The nanobody in this design run covered a patch on heat shock protein 15 from Pseudomonadota: a loop running from leucines into polar residues, the side of a neighboring helix, and part of the proline-rich N-terminal tail.

Target sequence: MAPRPDTTPAEPAGAVRADVWLWAARFFKTRSLAKRAIAGGKVGVNGGPCKPARMLHAGDRLEVSRGEERFEIEVLLLAEQRGPASVAQTLYRESAESRAAREAARQQRRLAGAVPAPSSRPDKHARRELMRLKERN

Starting nanobody: QLQLVESGGGLVQAGGSLRLSCTASGSTYNMGWFRQGPGKEREFVAVIRRSDGSTYYVDSVKGRFTISRDNAKNTLYLQMNSLKSEDTAVYYCAAQAPGSKLALGYWGKGTRVTVSS

Folding the sequences together gives this model.
């Protein structure tokens, strides 16, 4: 026999849709962007694929690709509405490895966009990126 | 409007202990502790869920810090043991108001912890 809980304050849902949670956690600026990212394969849950209506629980592990960054996070709290960034920080924990990998990738992109260091081989990626930017304009 | 008041900060030697308290002006749902070290961004420290009492900690404090709460007193605690100089920060209490679809929307003004080496 499970005891009935005390009269407690109204509880948040025990699970929240992935698209809502990702928007509330500020991984995407709108729910529509979150839905598109999930449909495009940018979000994994517990090592598997994710659908926008997938229900997330505290303790779930997510892989989120946003632009050129990849986050590995654990869901800590659930929320159904988006608040300021300070609140969004409470919804997840990013692993130290994931933070380090993102910082290393940022540094590599910065270096690839700068004048290449003197070397025997020019940076092909930086030249292609520059050409693409010029063509857009 | 829910108000949170932290206390228990101070100066302590490395290896020492401190207990932080946070008294809420009313009922709370989920609650947690955050900290901001000098020149650093605010970081998550620990959270305790109201529904089942489960707790989560940032890796750097796991095994050294214990979050707990006393719902009858509307008070949140953080027991900090084996303190290190890198634990030096202003510590903030945060809480979710009952029925809120936002998480941890209310914040205290913080209490300073300084760990001397």
């Amino acid at each position: 026999m499970a005891p009935r809980p005390d009269t407690t304050p109204a509880e948040p849902a025990g699970a929240v849709r992935a698209d809502v949670w990702l928007w509330a956690a500020r991984f995407f600026k709108t729910r529509s962007l979150a839905k598109r990212a999930i449909a495009g394969g940018k979000v994994g849950v517990n090592g598997g694929p994710c659908k926008p209506a997938r229900m997330l629980h505290a303790g779930d592990r997510l892989e989120v690709s946003r632009g050129e960054e990849r986050f590995e996070i654990e869901v800590l709290l659930l929320a159904e509405q988006r608040g300021p960034a300070s609140v969004a920080q409470t919804l997840y924990r990013e692993s130290a490895e994931s933070r380090a990998a993102r910082e290393a990738a940022r540094q590599q992109r910065r270096l690839a966009g700068a004048v290449p260091a003197p070397s025997s081989r020019p940076d092909k990626h930086a030249r292609r990126e520059l050409m693409r930017l010029k063509e857009r304009n | 409007q829910l108000q949170l008041v932290e206390s228990g900060g101070g100066l302590v030697q490395a290896g020492g202990s401190l207990r932080l308290s946070c008294t809420a002006s009313g009922s709370t749902y989920n609650m947690g502790w955050f900290r901001q070290g000098p020149g650093k961004e605010r970081e998550f420290v620990a959270v305790i869920r109201r529904s089942d009492g489960s707790t989560y900690y940032v890796d750097s404090v796991k095994g050294r810090f214990t979050i707990s709460r006393d719902n009858a007193k509307n008070t949140l605690y953080l027991q900090m043991n084996s303190l290190k100089s890198e634990d030096t920060a202003v510590y903030y209490c945060a809480a979710q108001a009952p029925g809120s679809k936002l998480a941890l929307g209310y914040w205290g003004k913080g209490t300073r912890v300084t760990v001397s080496s």

Residues were numbered sequentially along each chain, not by an antibody scheme. Nothing was measured in a lab; every structure and outcome was a computed prediction.

At the start, the binder's Asn30, Val47, Ala103 and Leu104 gathered around the target's Leu77, while its Phe44 and Tyr56 met target Leu76. Binder Lys101 formed backbone-to-backbone hydrogen bonds with target Glu80 and Gln81, plus a salt bridge to Glu80. Each trial altered the best design so far, called the parent sequence, and was judged against it.

## Trial 1: D52G

In models of the complex, the D52G variant bound less favorably than the parent sequence and was dropped. Neither Asp52 nor glycine held a steady contact with the target, but binder Lys101 lost its salt bridge to target Glu80. Glycine may have loosened its loop, with effects farther away.

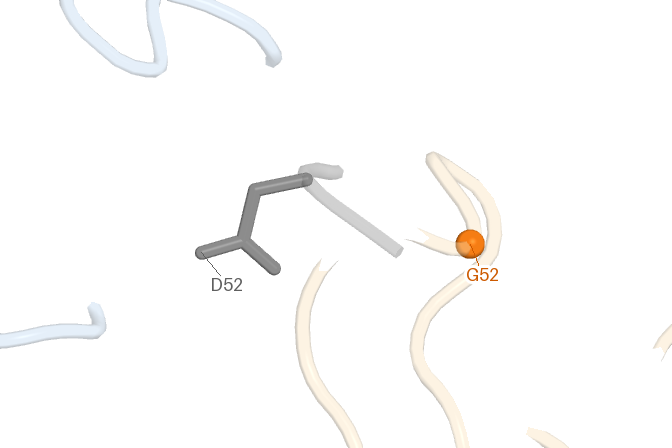
D52G, with no target residue near enough to draw; close-ups show old side chains in gray, new ones in orange and target residues in blue. These views use one predicted model apiece and draw its polar contacts as dashes; a bond that most other predictions lack is treated as absent in the text.

## Trial 2: P98D+K101Y

P98D+K101Y gave a binder predicted to be far looser than the parent sequence. Binder Pro98 had rested against target Pro9, and Lys101 had paired with target Glu80; the variant could not be placed reliably. Losing proline's rigidity or lysine's charge could have been responsible.

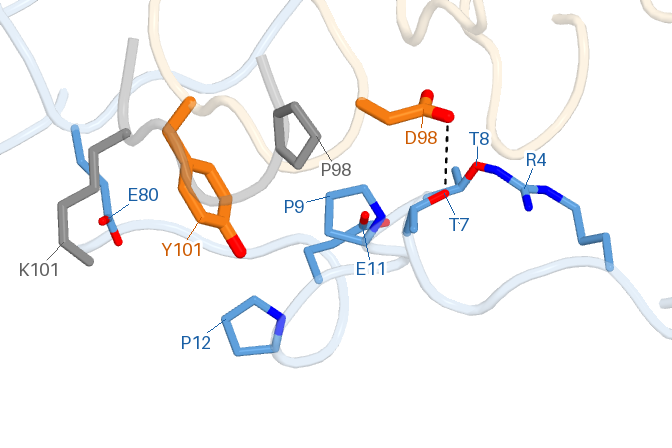
P98D+K101Y, with target residues including Pro9, Glu11, Pro12 and Glu80.

## Trial 3: T28I+N30L

The T28I+N30L variant, modelled with the target, appeared to be a much weaker binder. The binder's Thr28 had grazed target Pro9, and its Asn30 had sat against target Leu77. Two greasier side chains might seem suited to those nonpolar neighbors, yet no dependable binding arrangement emerged.

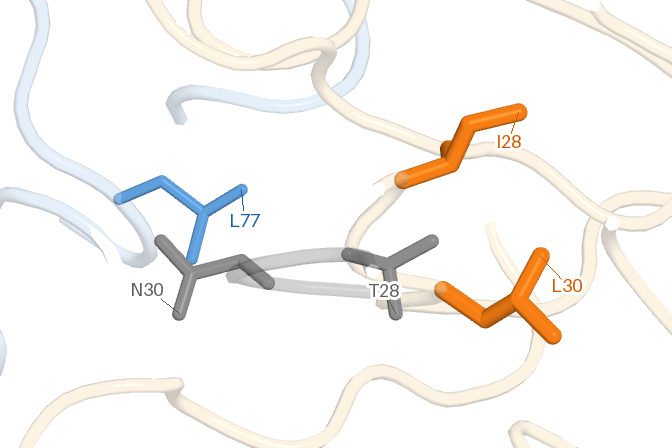
T28I+N30L overlaid on the earlier pose, beside target Leu77.

## Trial 4: R49W+K101Y

Introducing R49W+K101Y led to far looser predicted binding. Binder Arg49 had only brushed target Ala58 and Leu76, while Lys101 had engaged target Glu80 and Gln81. With two positive charges traded for aromatic rings, the binder's position became uncertain. K101Y had now featured in two large losses, though never alone.

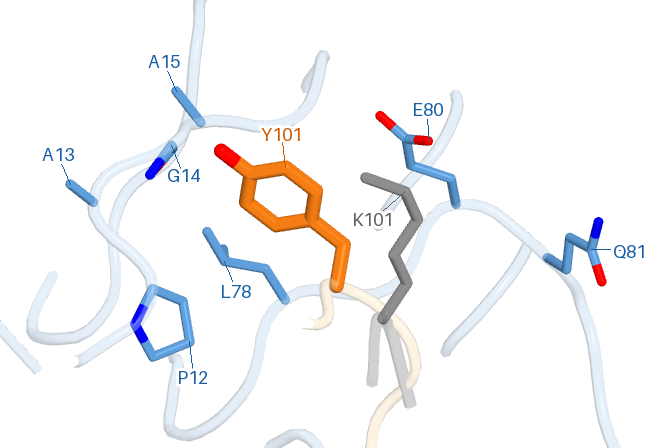
K101Y, with target residues including Pro12, Leu78, Glu80 and Gln81.

## Trial 5: Q96F+L102R

Under Q96F+L102R, predicted affinity fell sharply, and the starting nanobody remained the parent sequence. Its Gln96 had lightly touched target Pro12, and its Leu102 had leaned on target Gln81. The new complex was too uncertain to show whether the added ring or the added charge mattered more.

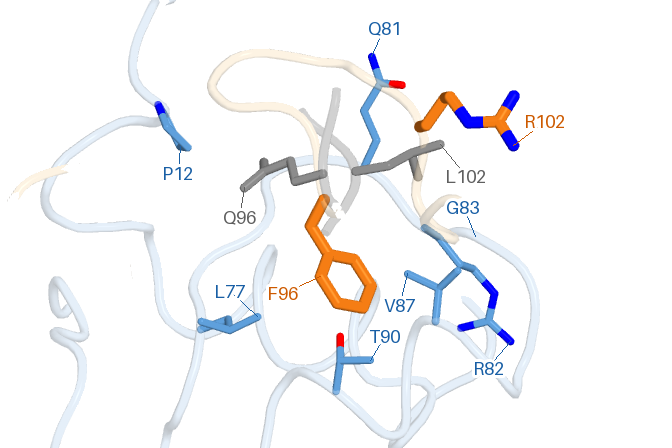
Q96F+L102R overlaid on the earlier pose, with target residues including Pro12, Gln81 and Arg82.

## Trial 6: P98L

For P98L, the computed effect was about neutral, and it was not kept. Binder Pro98 had packed against target Pro9, whereas leucine only skimmed it. That suggested neither the proline ring nor this contact was essential.

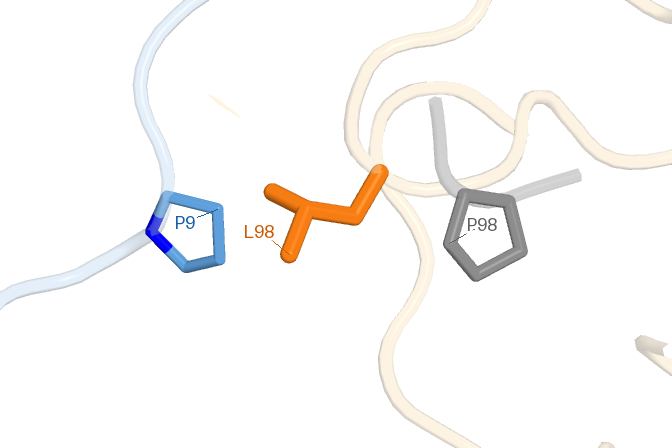
P98L beside target Pro9.

## Trial 7: L102H

In the modelled complex, the L102H variant bound more favorably than the parent sequence and replaced it. Like leucine, binder His102 lay against target Gln81, and its polar ring plausibly suited that amide better.

The binder also shifted. Its Phe34 gained contacts with Ser86 and Val87 on the target helix, and its Phe44 moved from target Leu76 to Thr90. These gains apparently outweighed losing binder Lys101's salt bridge to Glu80 and binder Leu104's contact with Leu77.

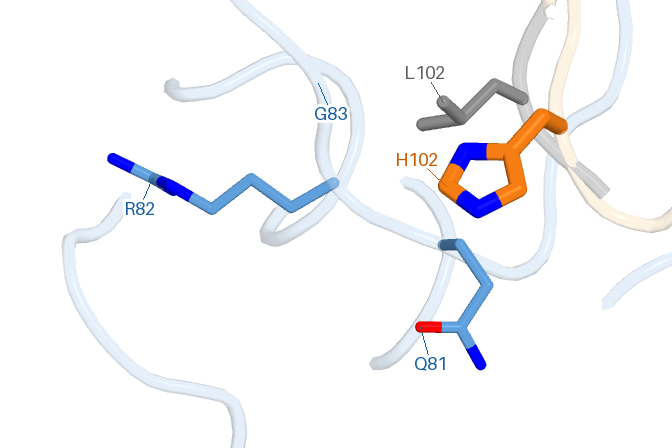
L102H with target Gln81, Arg82 and Gly83.

## Trial 8: N30M

N30M produced a binder expected to be far looser than the new parent sequence. Binder Asn30 had nestled against target Leu77, but with methionine no trustworthy pose was found. This lone substitution suggested that the position favored a short, polar side chain despite its greasy neighbor.

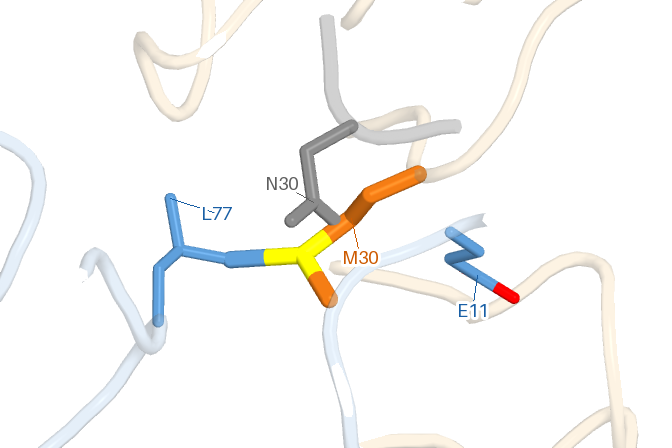
N30M with target Glu11 and Leu77.

## Trial 9: Y29R

The Y29R variant seemed about as good a binder in the model, and the parent sequence stayed. Binder Tyr29 had rested on target Pro12, while arginine merely brushed Ala10 and Glu11. Binder Pro98 also lost its contact with target Ala10, so this packing against the tail appeared dispensable.

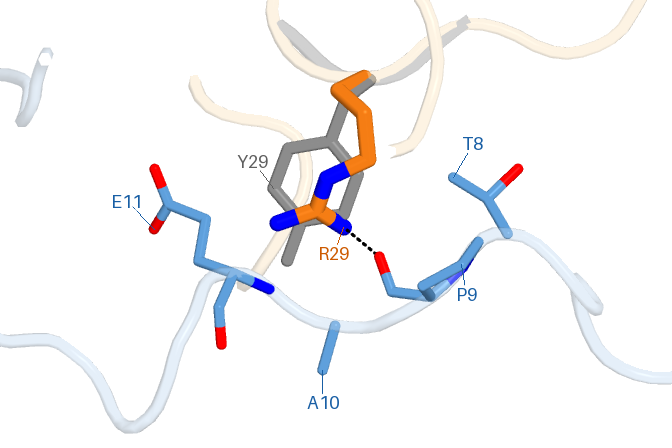
Y29R, with the old binder overlaid on the new pose, near target Thr8, Pro9, Ala10 and Glu11.

## Trial 10: N30W+P98E

With N30W+P98E introduced, predicted binding became much looser. The binder's Asn30 and Pro98 had contacted target Leu77 and Ala10, respectively; their replacements could not be located with confidence. Tryptophan's bulk was a reasonable suspect after N30M, though a glutamate near target Glu11 could also have hurt.

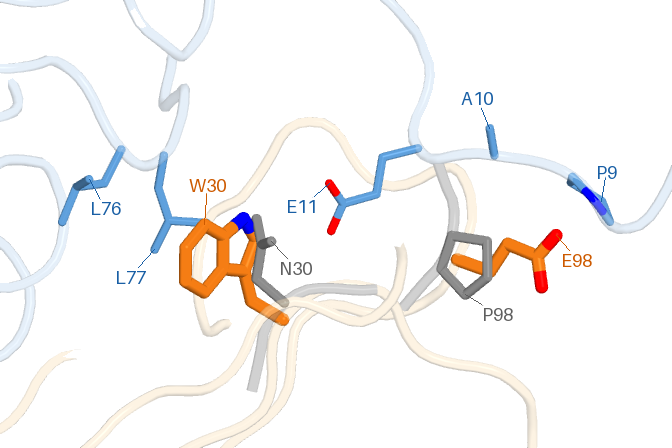
N30W+P98E with target Pro9, Ala10, Glu11, Leu76 and Leu77.

## Trial 11: V47W+K101R

Under V47W+K101R, computed affinity dropped steeply. Binder Val47 had made glancing contact with target Leu77, and Lys101 had hydrogen-bonded to the target backbone at Glu80 and Gln81. Although arginine preserved the charge, the variant had no reliable pose. Tryptophan may have crowded the interface, or arginine may have fitted poorly.

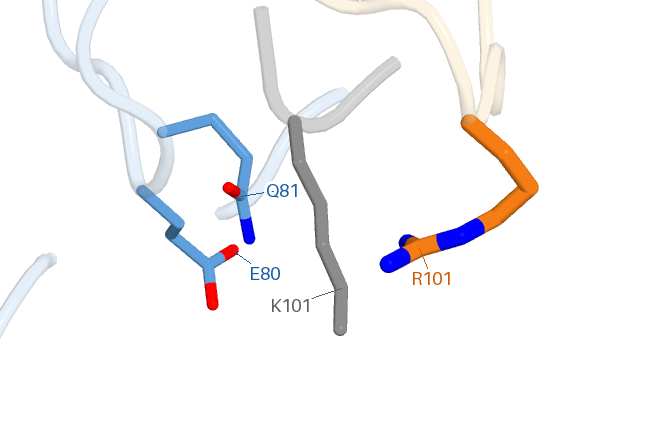
K101R overlaid on the earlier pose, with target Glu80 and Gln81.

## Trial 12: Y29R+R50Y

For Y29R+R50Y, the prediction was favorable, and both substitutions joined L102H in the parent sequence. Binder position 29 exchanged packing against target Pro12 for a salt bridge to Glu11. The pose shifted, and binder Phe44 reached target Gln89.

Binder position 50 had no steady target contact before or after. Because Y29R alone had been neutral, R50Y apparently mattered, by itself or in combination, perhaps by removing a positive charge that repelled Arg29.

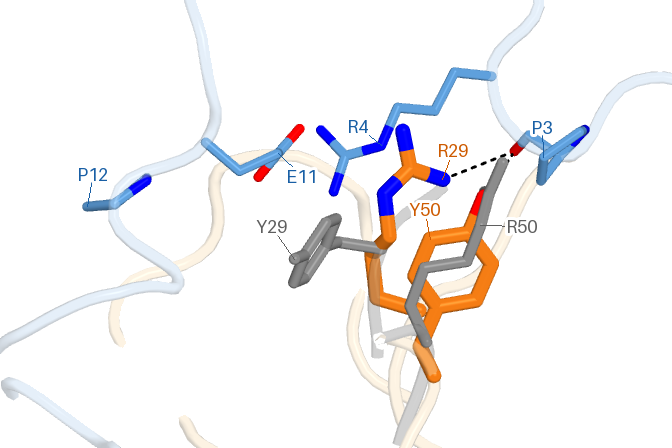
Y29R+R50Y with target Pro3, Arg4, Glu11 and Pro12.

## Trial 13: R29Q+Y56V

In models, the R29Q+Y56V variant bound far less favorably than the parent sequence. Uncharged Gln29 on the binder lost the salt bridge to target Glu11, while Val56 still touched target Leu76 and Arg93, as tyrosine had.

The binder moved, and its Leu104 regained target Leu77, but its Phe34, Phe44 and Arg49 lost their packing against target Ser86, Gln89 and Leu77, respectively. Either the missing charge or the smaller side chain could have driven this.

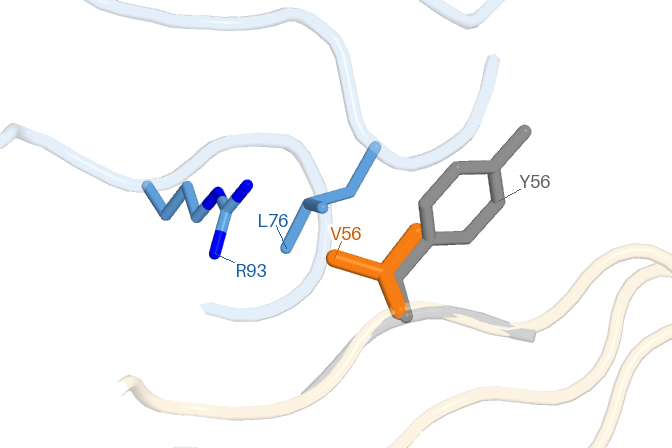
Y56V, with the old binder overlaid on the new pose, beside target Leu76 and Arg93.

## Trial 14: S54T+T55D

Introducing S54T+T55D brought tighter predicted binding, and both were carried forward. Neither original binder residue had a steady target contact; afterward, Thr54 just grazed target Arg93 and Asp55 still had none. The pose shifted, and binder Phe44 left target Gln89. These contacts did not explain the gain.

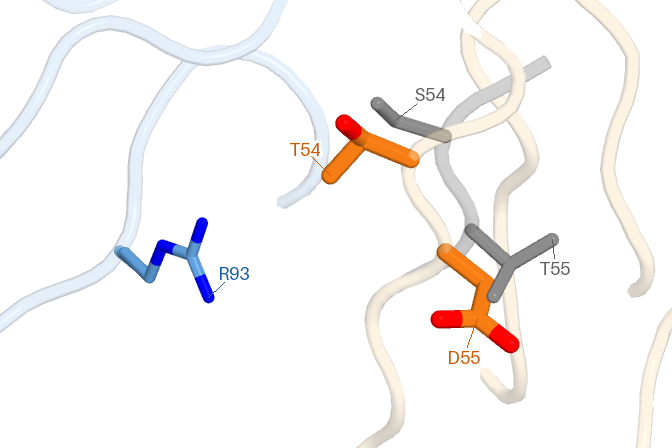
S54T+T55D near target Arg93.

## Trial 15: R49Y+Y50R

Under R49Y+Y50R, modelled affinity fell a long way, and no credible pose remained. Binder Arg49 had by now settled against target Ala58 and Leu77 and hydrogen-bonded to the backbone of Leu76. Tyrosine may have been unable to copy that flexible reach. However, restoring arginine in place of the noncontacting Tyr50 also undid part of an earlier gain.

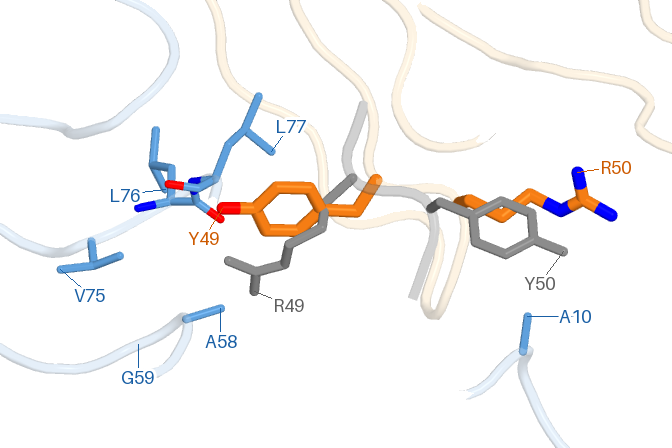
R49Y+Y50R overlaid on the earlier pose, with target residues including Ala58, Leu76 and Leu77.

## What the predictions favored

The best design came from trial 14 and carried Y29R+R50Y+S54T+T55D+L102H. It was predicted to bind far better than the starting nanobody, with a confidently modelled interface.

Final sequence: QLQLVESGGGLVQAGGSLRLSCTASGSTRNMGWFRQGPGKEREFVAVIRYSDGTDYYVDSVKGRFTISRDNAKNTLYLQMNSLKSEDTAVYYCAAQAPGSKHALGYWGKGTRVTVSS

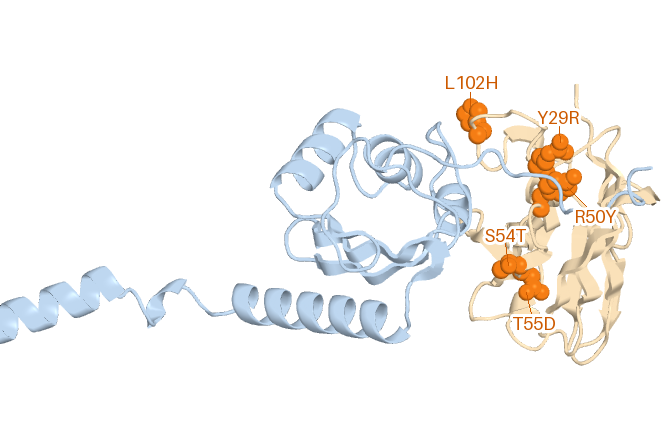
The final complex, with the target in pale blue, the binder in pale orange and the substituted side chains as orange spheres.

The predictions favored aromatic and nonpolar cover for the target helix at Ser86, Val87 and Thr90, supplied by binder Phe34, Phe44, Val47 and Trp107. Around target Leu76 and Leu77, they favored the binder's small, polar Asn30, hydrogen-bonding Arg49 and aromatic Tyr56. Binder Lys101 paired with the backbone of target Glu80 and Gln81, histidine did better than leucine at binder position 102, and binder Asp59 formed a salt bridge with target Arg99. The binder's Arg29 and Tyr50 were favored as a pair, although the bridge to target Glu11 was not among the final model's main contacts.

The clearest things to avoid, on these predictions, were a long, greasy side chain at binder position 30 and glycine at 52. Bulky aromatics at 47 or 49 and replacements for Lys101 also looked risky, though they were tested only alongside other substitutions.